User: What surface does this minibinder cover on its target, a thiol-disulfide isomerase from Candidatus Kinetoplastibacterium?

Target: MLLYPNKDKLLNKEKDCYLILCFCADWCNTCRQYKQKLSILSDQLKRHMFYWIDIEDNYEFIGDEDIINFPTLLVQIDKKTVFYGNIDSNIDHLSMVIKTISIDSNHIKTKLPNVWKMLEL

Starting binder: SEFEEEKAEFLEEFFENFPDLLEKFKEEDSEEAEEKLEEAEDADSEKEFRAVLLEFLMKMFRSN

Modelled complex:
């Protein structure tokens, strides 16, 4: 199910569980449509944790990053960032990215805060 | 080799399960897309293969 940082704490997960954050804006029509599709995907991929991060309501999750294009996706495995970037709003394209990522994927440096720890609190 | 067969099976399954990707791949400037796919096919490890594919997907799926 699609989770929200203010309502849903991240529970301890296995090391191969993916954490997926979608950065978007609720005032954006593309984001609202994508949210519905993302919710469906999250119900299909129950082993992974999907969070909806609104850039205004949850601005603390952005830190010093400059997120101006929506949707912007962050994927972490074992607290390490393996994907970070803007993609189009076709939900099947996110599914392709998720299928291509692995625990051995290269780590990506970002200006994001420690989102994993923030979600556990 | 076993790894080369695994790469071929992954790509075949990948395009079979994501027909929109195949359509988008045909519509993009094919020279850059072909070069990235060739890099993936030439990869010597699963880690390199997935890294090149992720780079390719980021280029293909960016919102403009």
């Amino acid at each position: 199910m699609l989770l929200y940082p203010n309502k849903d704490k991240l529970l301890n997960k296995e090391k191969d569980c993916y954490l997926i954050l979608c950065f978007c804006a609720d005032w954006c029509n593309t984001c609202r449509q994508y949210k519905q599709k993302l919710s469906i995907l999250s119900d299909q991929l129950k082993r992974h944790m999907f969070y909806w991060i609104d850039i205004e309501d949850n601005y603390e999750f952005i830190g010093d990053e400059d997120i101006i294009n929506f949707p912007t996706l962050l994927v972490q495995i074992d607290k390490k960032t393996v994907f970070y970037g803007n993609i189009d709003s076709n939900i099947d394209h996110l599914s392709m990215v998720i299928k291509t990522i692995s625990i051995d994927s290269n780590h990506i440096k970002t200006k994001l805060p420690n989102v994993w720890k923030m979600l556990e609190l | 080799s076993e790894f080369e067969e695994e790469k071929a099976e992954f790509l075949e399954e990948f395009f079979e399960n994501f027909p929109d990707l195949l359509e988008k791949f045909k519509e993009e400037d094919s020279e850059e897309a072909e070069e990235k796919l060739e890099e993936a096919e030439d990869a010597d490890s699963e880690k390199e293969f997935r890294a090149v594919l992720l780079e390719f997907l980021m280029k293909m799926f960016r919102s403009n």

Advisor: Its first and third helices cover a target helix bearing Asp92, His93, Met96, Lys99 and Thr100, a neighbouring strand bearing Phe83 and Asn86, and the adjoining loops. Every residue I number above 64 is the target's; the rest are the binder's. All structures and binding effects here are computed predictions, not experimental findings. Each trial is compared with the template, the best design so far.

User: What happens with Phe14 to Ile and Leu54 to Phe?

Advisor: The modelled interface deteriorates. Ile14 still touches the target's Met96, and Phe54 adds Phe83 and Val97 to its partners. However, binder Arg50 loses its hydrogen bond to the Thr100 backbone, so the ring may be displacing its neighbours.

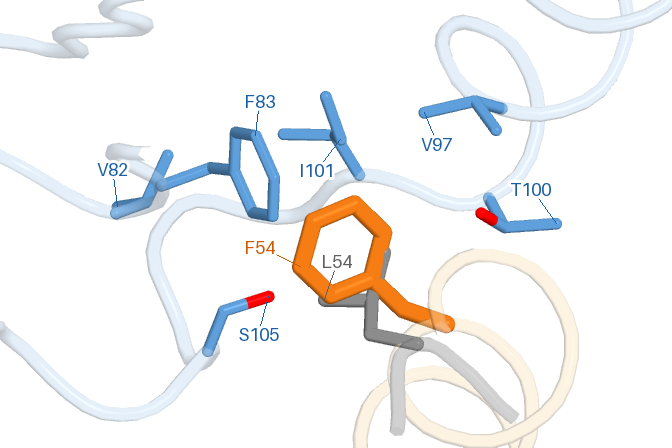
Leu54 to Phe near Phe83, Val97 and Thr100, with the old side chain gray, the new one orange and target residues blue. Here and below, any dashes link polar atoms that lie close in one sampled model; the discussion ignores those that don't recur across predictions.

User: And Asp20 to Gln with Arg50 to Tyr?

Advisor: The interface deteriorates sharply, leaving no reliable pose. Removing Asp20's charge near the target's Asp92 looks harmless, but tyrosine probably cannot reproduce Arg50's hydrogen bonds to the Lys99 and Thr100 backbone.

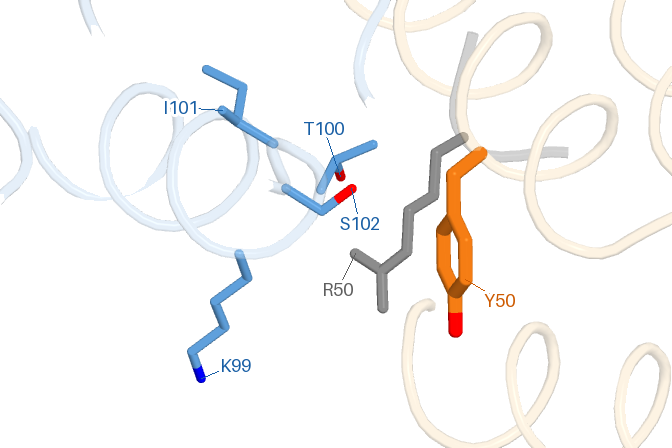
Arg50 to Tyr beside Lys99, Thr100 and Ser102.

User: What about Phe14 to Leu and Glu35 to Arg?

Advisor: The modelled interface improves, and both changes enter the template. Leu14 keeps the Met96 contact, while binder Phe10 now reaches Met96 and Thr100, perhaps given room by the smaller neighbour. Position 35, in the second helix, has no lasting target contact either way; its share is unknown.

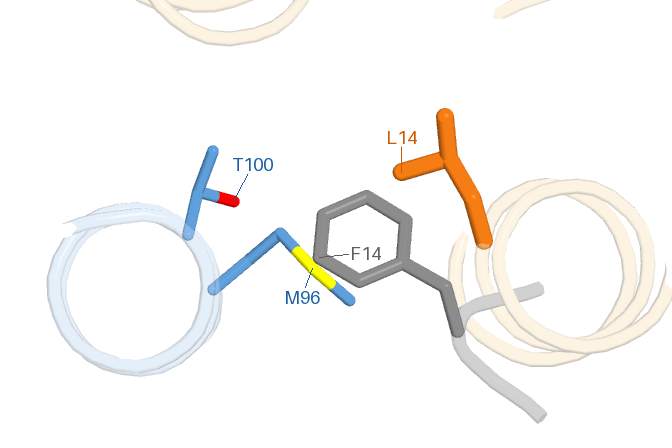
Phe14 to Leu beside Met96 and Thr100.

User: Suppose Leu54 goes to Phe and Phe61 to Val?

Advisor: A large deterioration follows, and the binder's placement becomes uncertain. Phe61 lay against the target's Ile87, His93 and Met96, a span valine is probably too short to cover. Leu54's fit against Phe83, Thr100 and Ile101 is altered too.

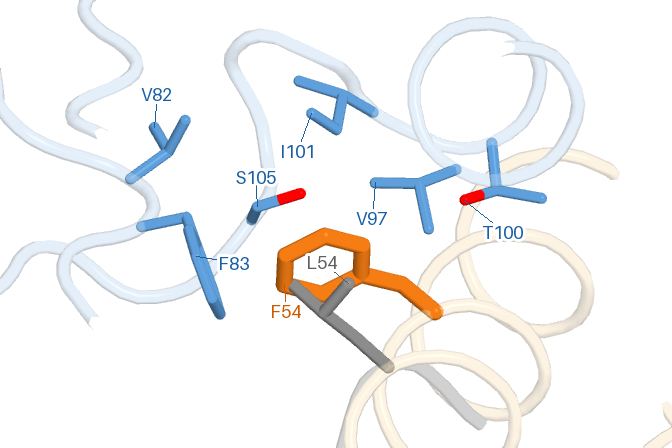
Leu54 to Phe among Phe83, Val97, Thr100 and Ile101.

User: How do Lys24 to Leu and Leu54 to Ala fare?

Advisor: The interface deteriorates severely, with no dependable pose. Lys24 only grazed the target's Asp88, so the likelier cause is alanine leaving a hydrophobic gap where Leu54 sat.

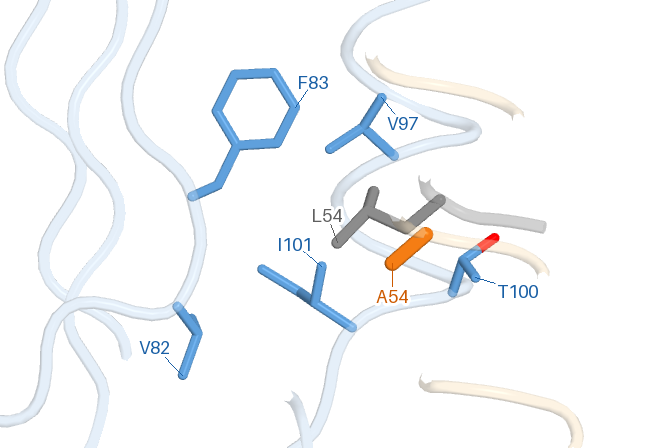
Leu54 to Ala near Phe83, Thr100 and Ile101.

User: And Lys24 to Arg with Arg50 to Ala?

Advisor: This pair makes the modelled interface deteriorate. Arg24 merely brushes His93. Ala50 touches the target's Ile103 and Asp104 but cannot make arginine's hydrogen bonds, and binder Glu46 ends up near the similarly negative Asp104.

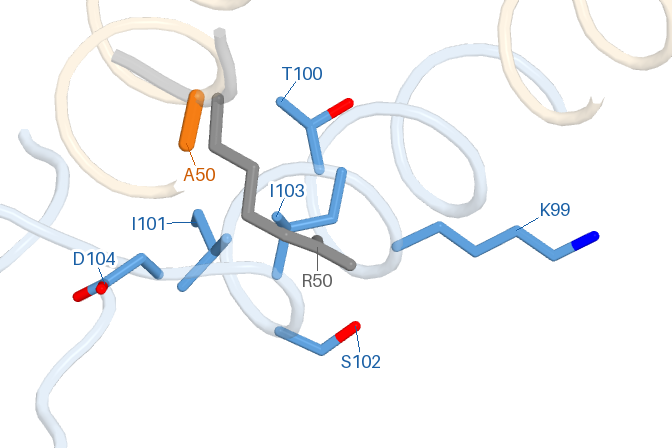
Arg50 to Ala beside the stretch from Lys99 to Asp104.

User: What do Leu57 to Phe and Ser63 to Leu do?

Advisor: The interface deteriorates greatly. Phe57 touches Met96 as well as Thr100, but binder Phe10 loses both, suggesting crowding. Near the binder's end, Leu63 lacks the hydrogen bonds serine made with the target's Asn86.

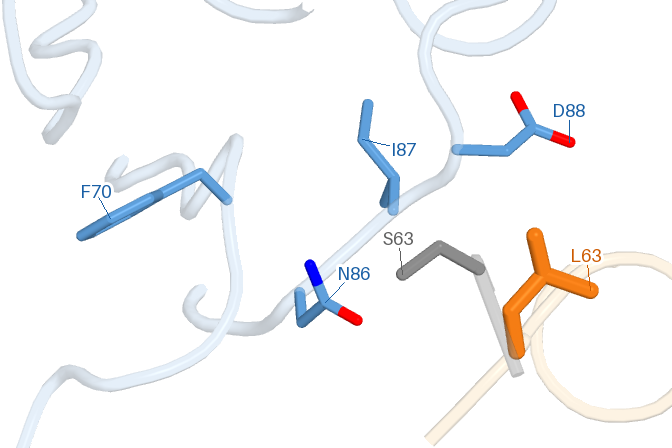
Ser63 to Leu near Asn86 and Asp88.

User: What about Leu14 to Lys and Arg50 to Lys?

Advisor: In the model, it deteriorates steeply. Lys14 gives up the hydrophobic contact with Met96. Lys50 rests on Thr100 without the backbone hydrogen bonds, so positive charge alone seems not to replace arginine's branched set of donors.

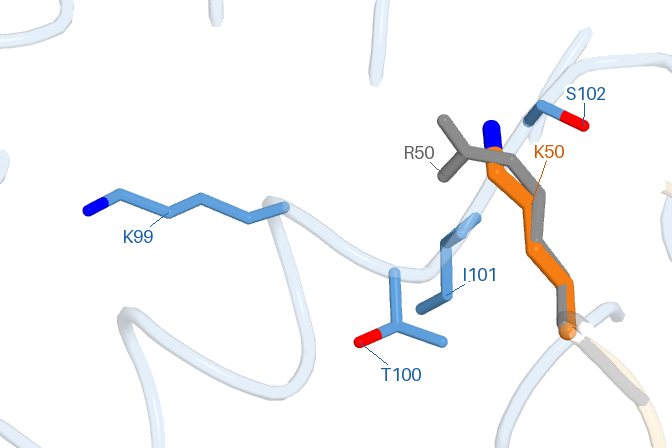
Arg50 to Lys beside Lys99 and Thr100.

User: And Phe18 to His with Ser63 to Tyr?

Advisor: The result is a deterioration. His18 gains hydrogen bonds to the target's Asp92 and Lys99 but loses phenylalanine's contact with His93. Tyr63 trades the Asn86 bonds for packing against Ile87, and binder Glu13 loses its salt bridge to Lys99.

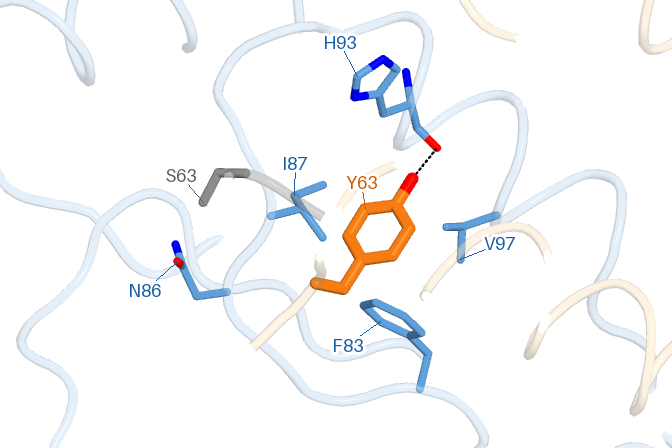
Ser63 to Tyr near Asn86 and Ile87, with the old binder overlaid on the new pose.

User: How about Leu54 to Lys and Leu57 to Ile?

Advisor: The interface deteriorates so far that no pose is trustworthy. Lysine brings a charge to the hydrophobic patch around Phe83 and Ile101, probably a costly burial. Isoleucine's branching may also fit poorly where Leu57 met Thr100.

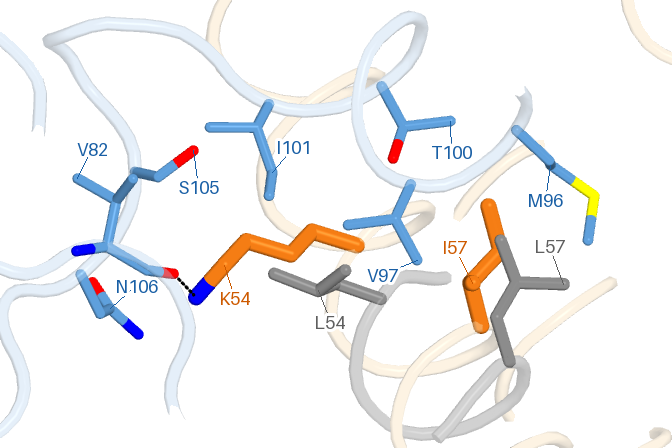
Leu54 to Lys and Leu57 to Ile near Met96, Val97, Thr100 and Ile101.

User: What follows from Glu13 to Lys and Ser63 to Asp?

Advisor: The modelled interface deteriorates. Reversing the charge at 13 breaks the salt bridge to the target's Lys99. Asp63 loses the Asn86 hydrogen bonds and sits against Asp88, another acid.

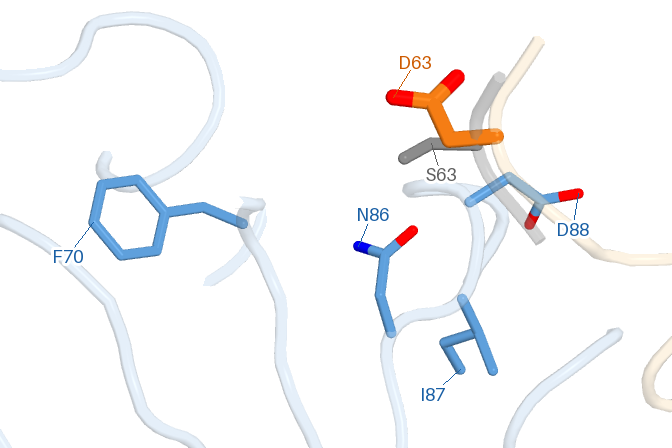
Ser63 to Asp beside Asn86 and Asp88.

User: And Glu13 to Asp with Leu14 to Phe?

Advisor: Here the interface deteriorates. Asp13 retains the salt bridge and Phe14 still meets Met96. Binder Phe18 slips off His93, but the contacts offer little further explanation.

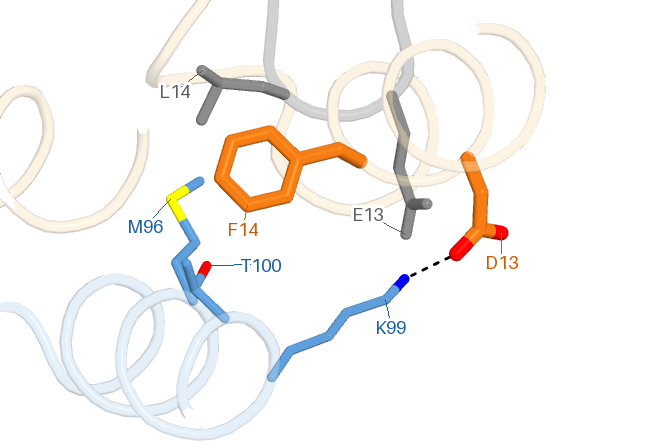
Glu13 to Asp and Leu14 to Phe near Met96 and Lys99.

User: What does Ser30 to Pro do alone?

Advisor: It improves the modelled interface and joins the template. Neither residue has a stable target contact. Proline might stiffen the start of the second helix, though that is conjecture.

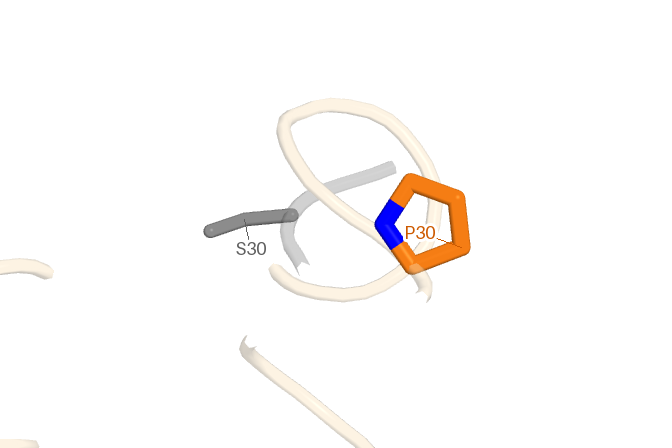
Ser30 to Pro, with the old binder overlaid on the new pose and no target residue close enough to draw.

User: What about Lys47 to Gln and Ser63 to Glu?

Advisor: Together they make the interface deteriorate. Gln47 turns a glancing contact into a hydrogen bond with the target's Asp104 backbone. Glu63 keeps its backbone bond to Asn86 but loses serine's other bond, which may outweigh that gain.

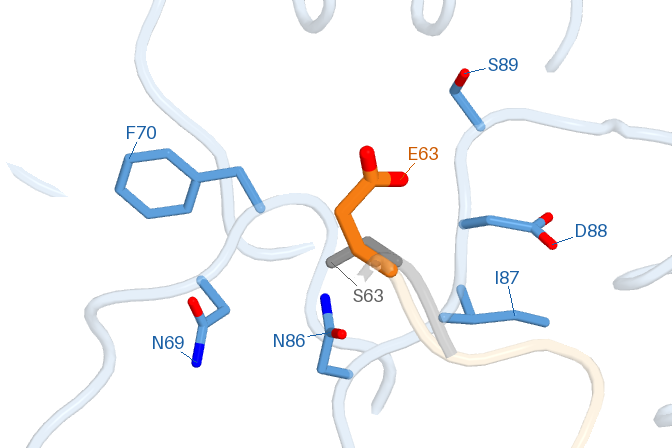
Ser63 to Glu near Asn86 and Asp88.

User: And Leu14 to Lys with Phe61 to Asp?

Advisor: The modelled interface deteriorates heavily, and the binder shifts. Lys14 leaves Met96 for Lys99, while Asp61 keeps none of phenylalanine's contacts. Charges seem ill suited to both packing positions.

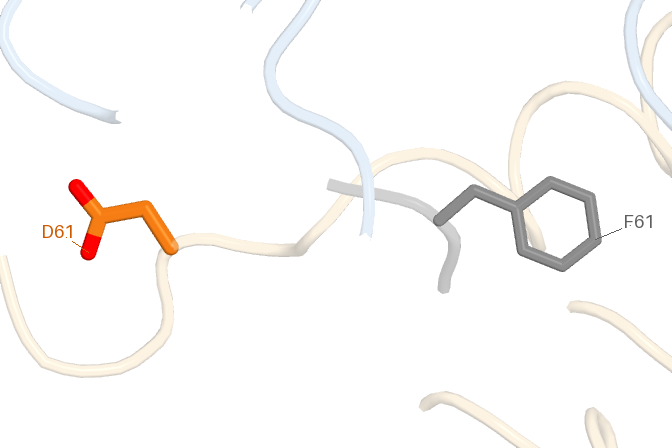
Phe61 to Asp, with the old binder overlaid on the new pose and no target residue close enough to draw.

User: How do Phe10 to Met and Arg62 to Lys fare?

Advisor: The interface improves, and the template takes both. Met10 keeps only Thr100 of phenylalanine's partners, and Lys62 drops arginine's faint contacts around Asn86. Binder Glu13 gains Met96 and Leu54 moves toward Val97, but other contacts vanish, so the cause is unclear.

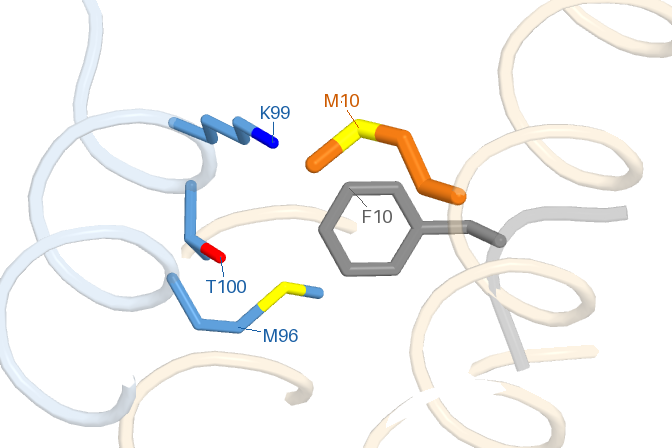
Phe10 to Met near Met96, Lys99 and Thr100.

User: Suppose Leu14 goes to Trp and Met58 to Lys?

Advisor: The deterioration is large. Trp14 touches Met96 more fully than leucine did, though its bulk may disturb neighbours. Lys58 still meets the target's Phe83, but brings a charge where methionine offered nonpolar packing.

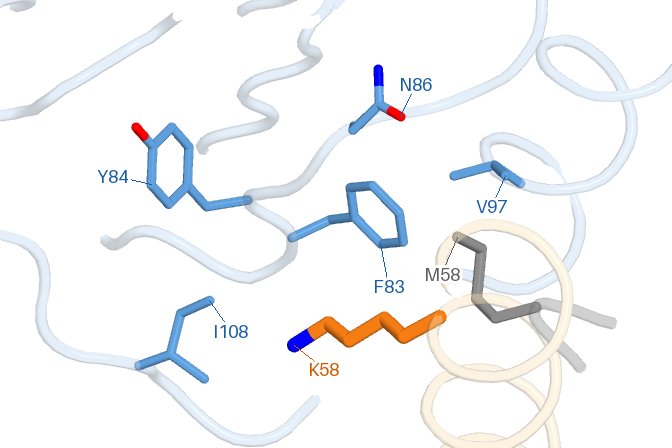
Met58 to Lys beside Phe83 and Val97.

User: And Asn17 to Ile with Lys47 to Arg?

Advisor: The modelled interface deteriorates markedly. Ile17 reaches Asp92 and Met96, where asparagine had no steady partner, and Arg47 settles against Asp104. Meanwhile binder Met10 and Arg50 lose their packing on Thr100, which may contribute.

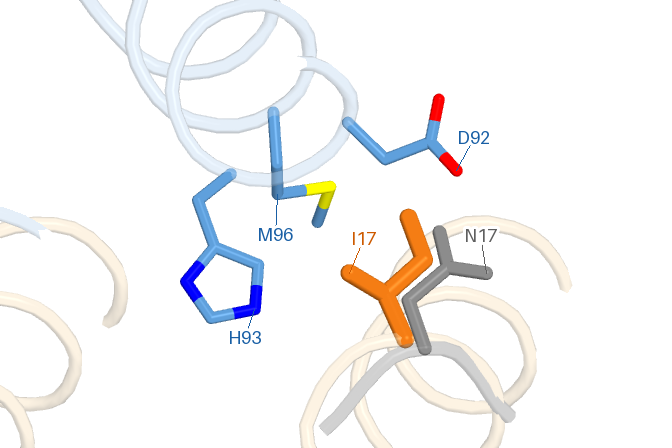
Asn17 to Ile near Asp92, His93 and Met96, with the old binder overlaid on the new pose.

User: What about Asn17 to Ile with Leu57 to Met?

Advisor: The modelled interface improves, and both changes are kept. Ile17 lies against Asp92, His93 and Met96, with a backbone hydrogen bond to His93. Flexible Met57 adds Val97 to leucine's contacts with Met96 and Thr100. Since Ile17 also appeared in the previous trial, its value may depend on the accompanying change.

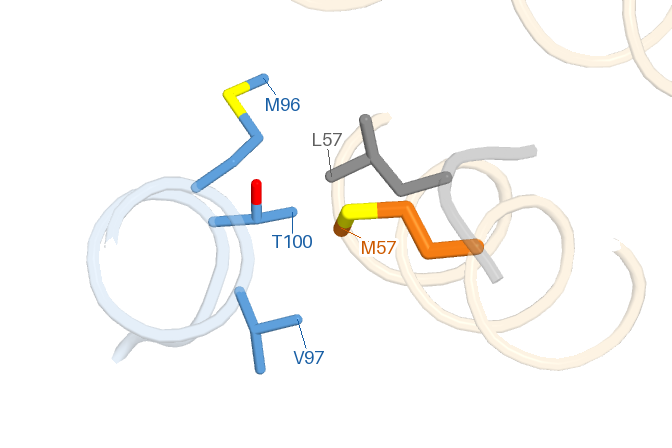
Leu57 to Met beside Met96, Val97 and Thr100.

User: Which design is best overall, and what does this target want?

Advisor: That last template is best, with a confidently predicted interface far better than the starting one. It carries Met10, Leu14, Ile17, Pro30, Arg35, Met57 and Lys62.

Final binder: SEFEEEKAEMLEELFEIFPDLLEKFKEEDPEEAERKLEEAEDADSEKEFRAVLLEFMMKMFKSN

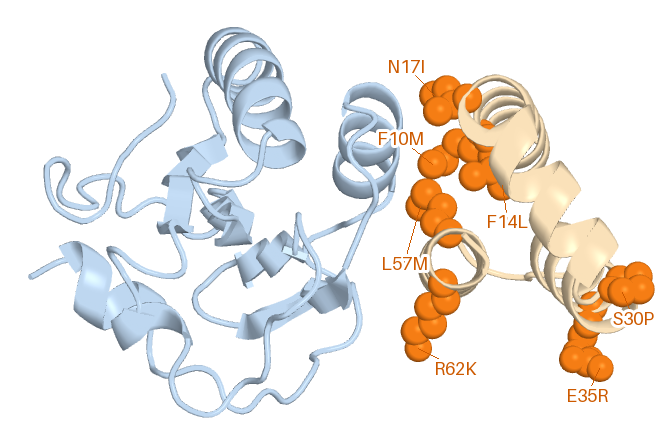
The final complex, with the target pale blue, the binder pale orange and side chains that differ from the start as orange spheres.

The predictions favor hydrophobic cover along the target's helix: binder Met10, Leu14, Ile17, Phe18 and Met57 around His93, Met96 and Thr100. Leu54 and Met58 cover the target's Phe83, and the ring of Phe61 spans Ile87, His93 and Val97.

At the edges, they favor Glu13 pairing with the target's Lys99 and Arg50 bonding to the Lys99 and Thr100 backbone. Every trial replacing Ser63 fares worse, although its Asn86 bonds are not among the final contacts.

They disfavor charges at binder positions 14, 54, 58 and 61, smaller side chains at 54 and 61, and aromatic bulk at 14, 54 and 57. Because nearly all changes come in pairs, these preferences remain inferences.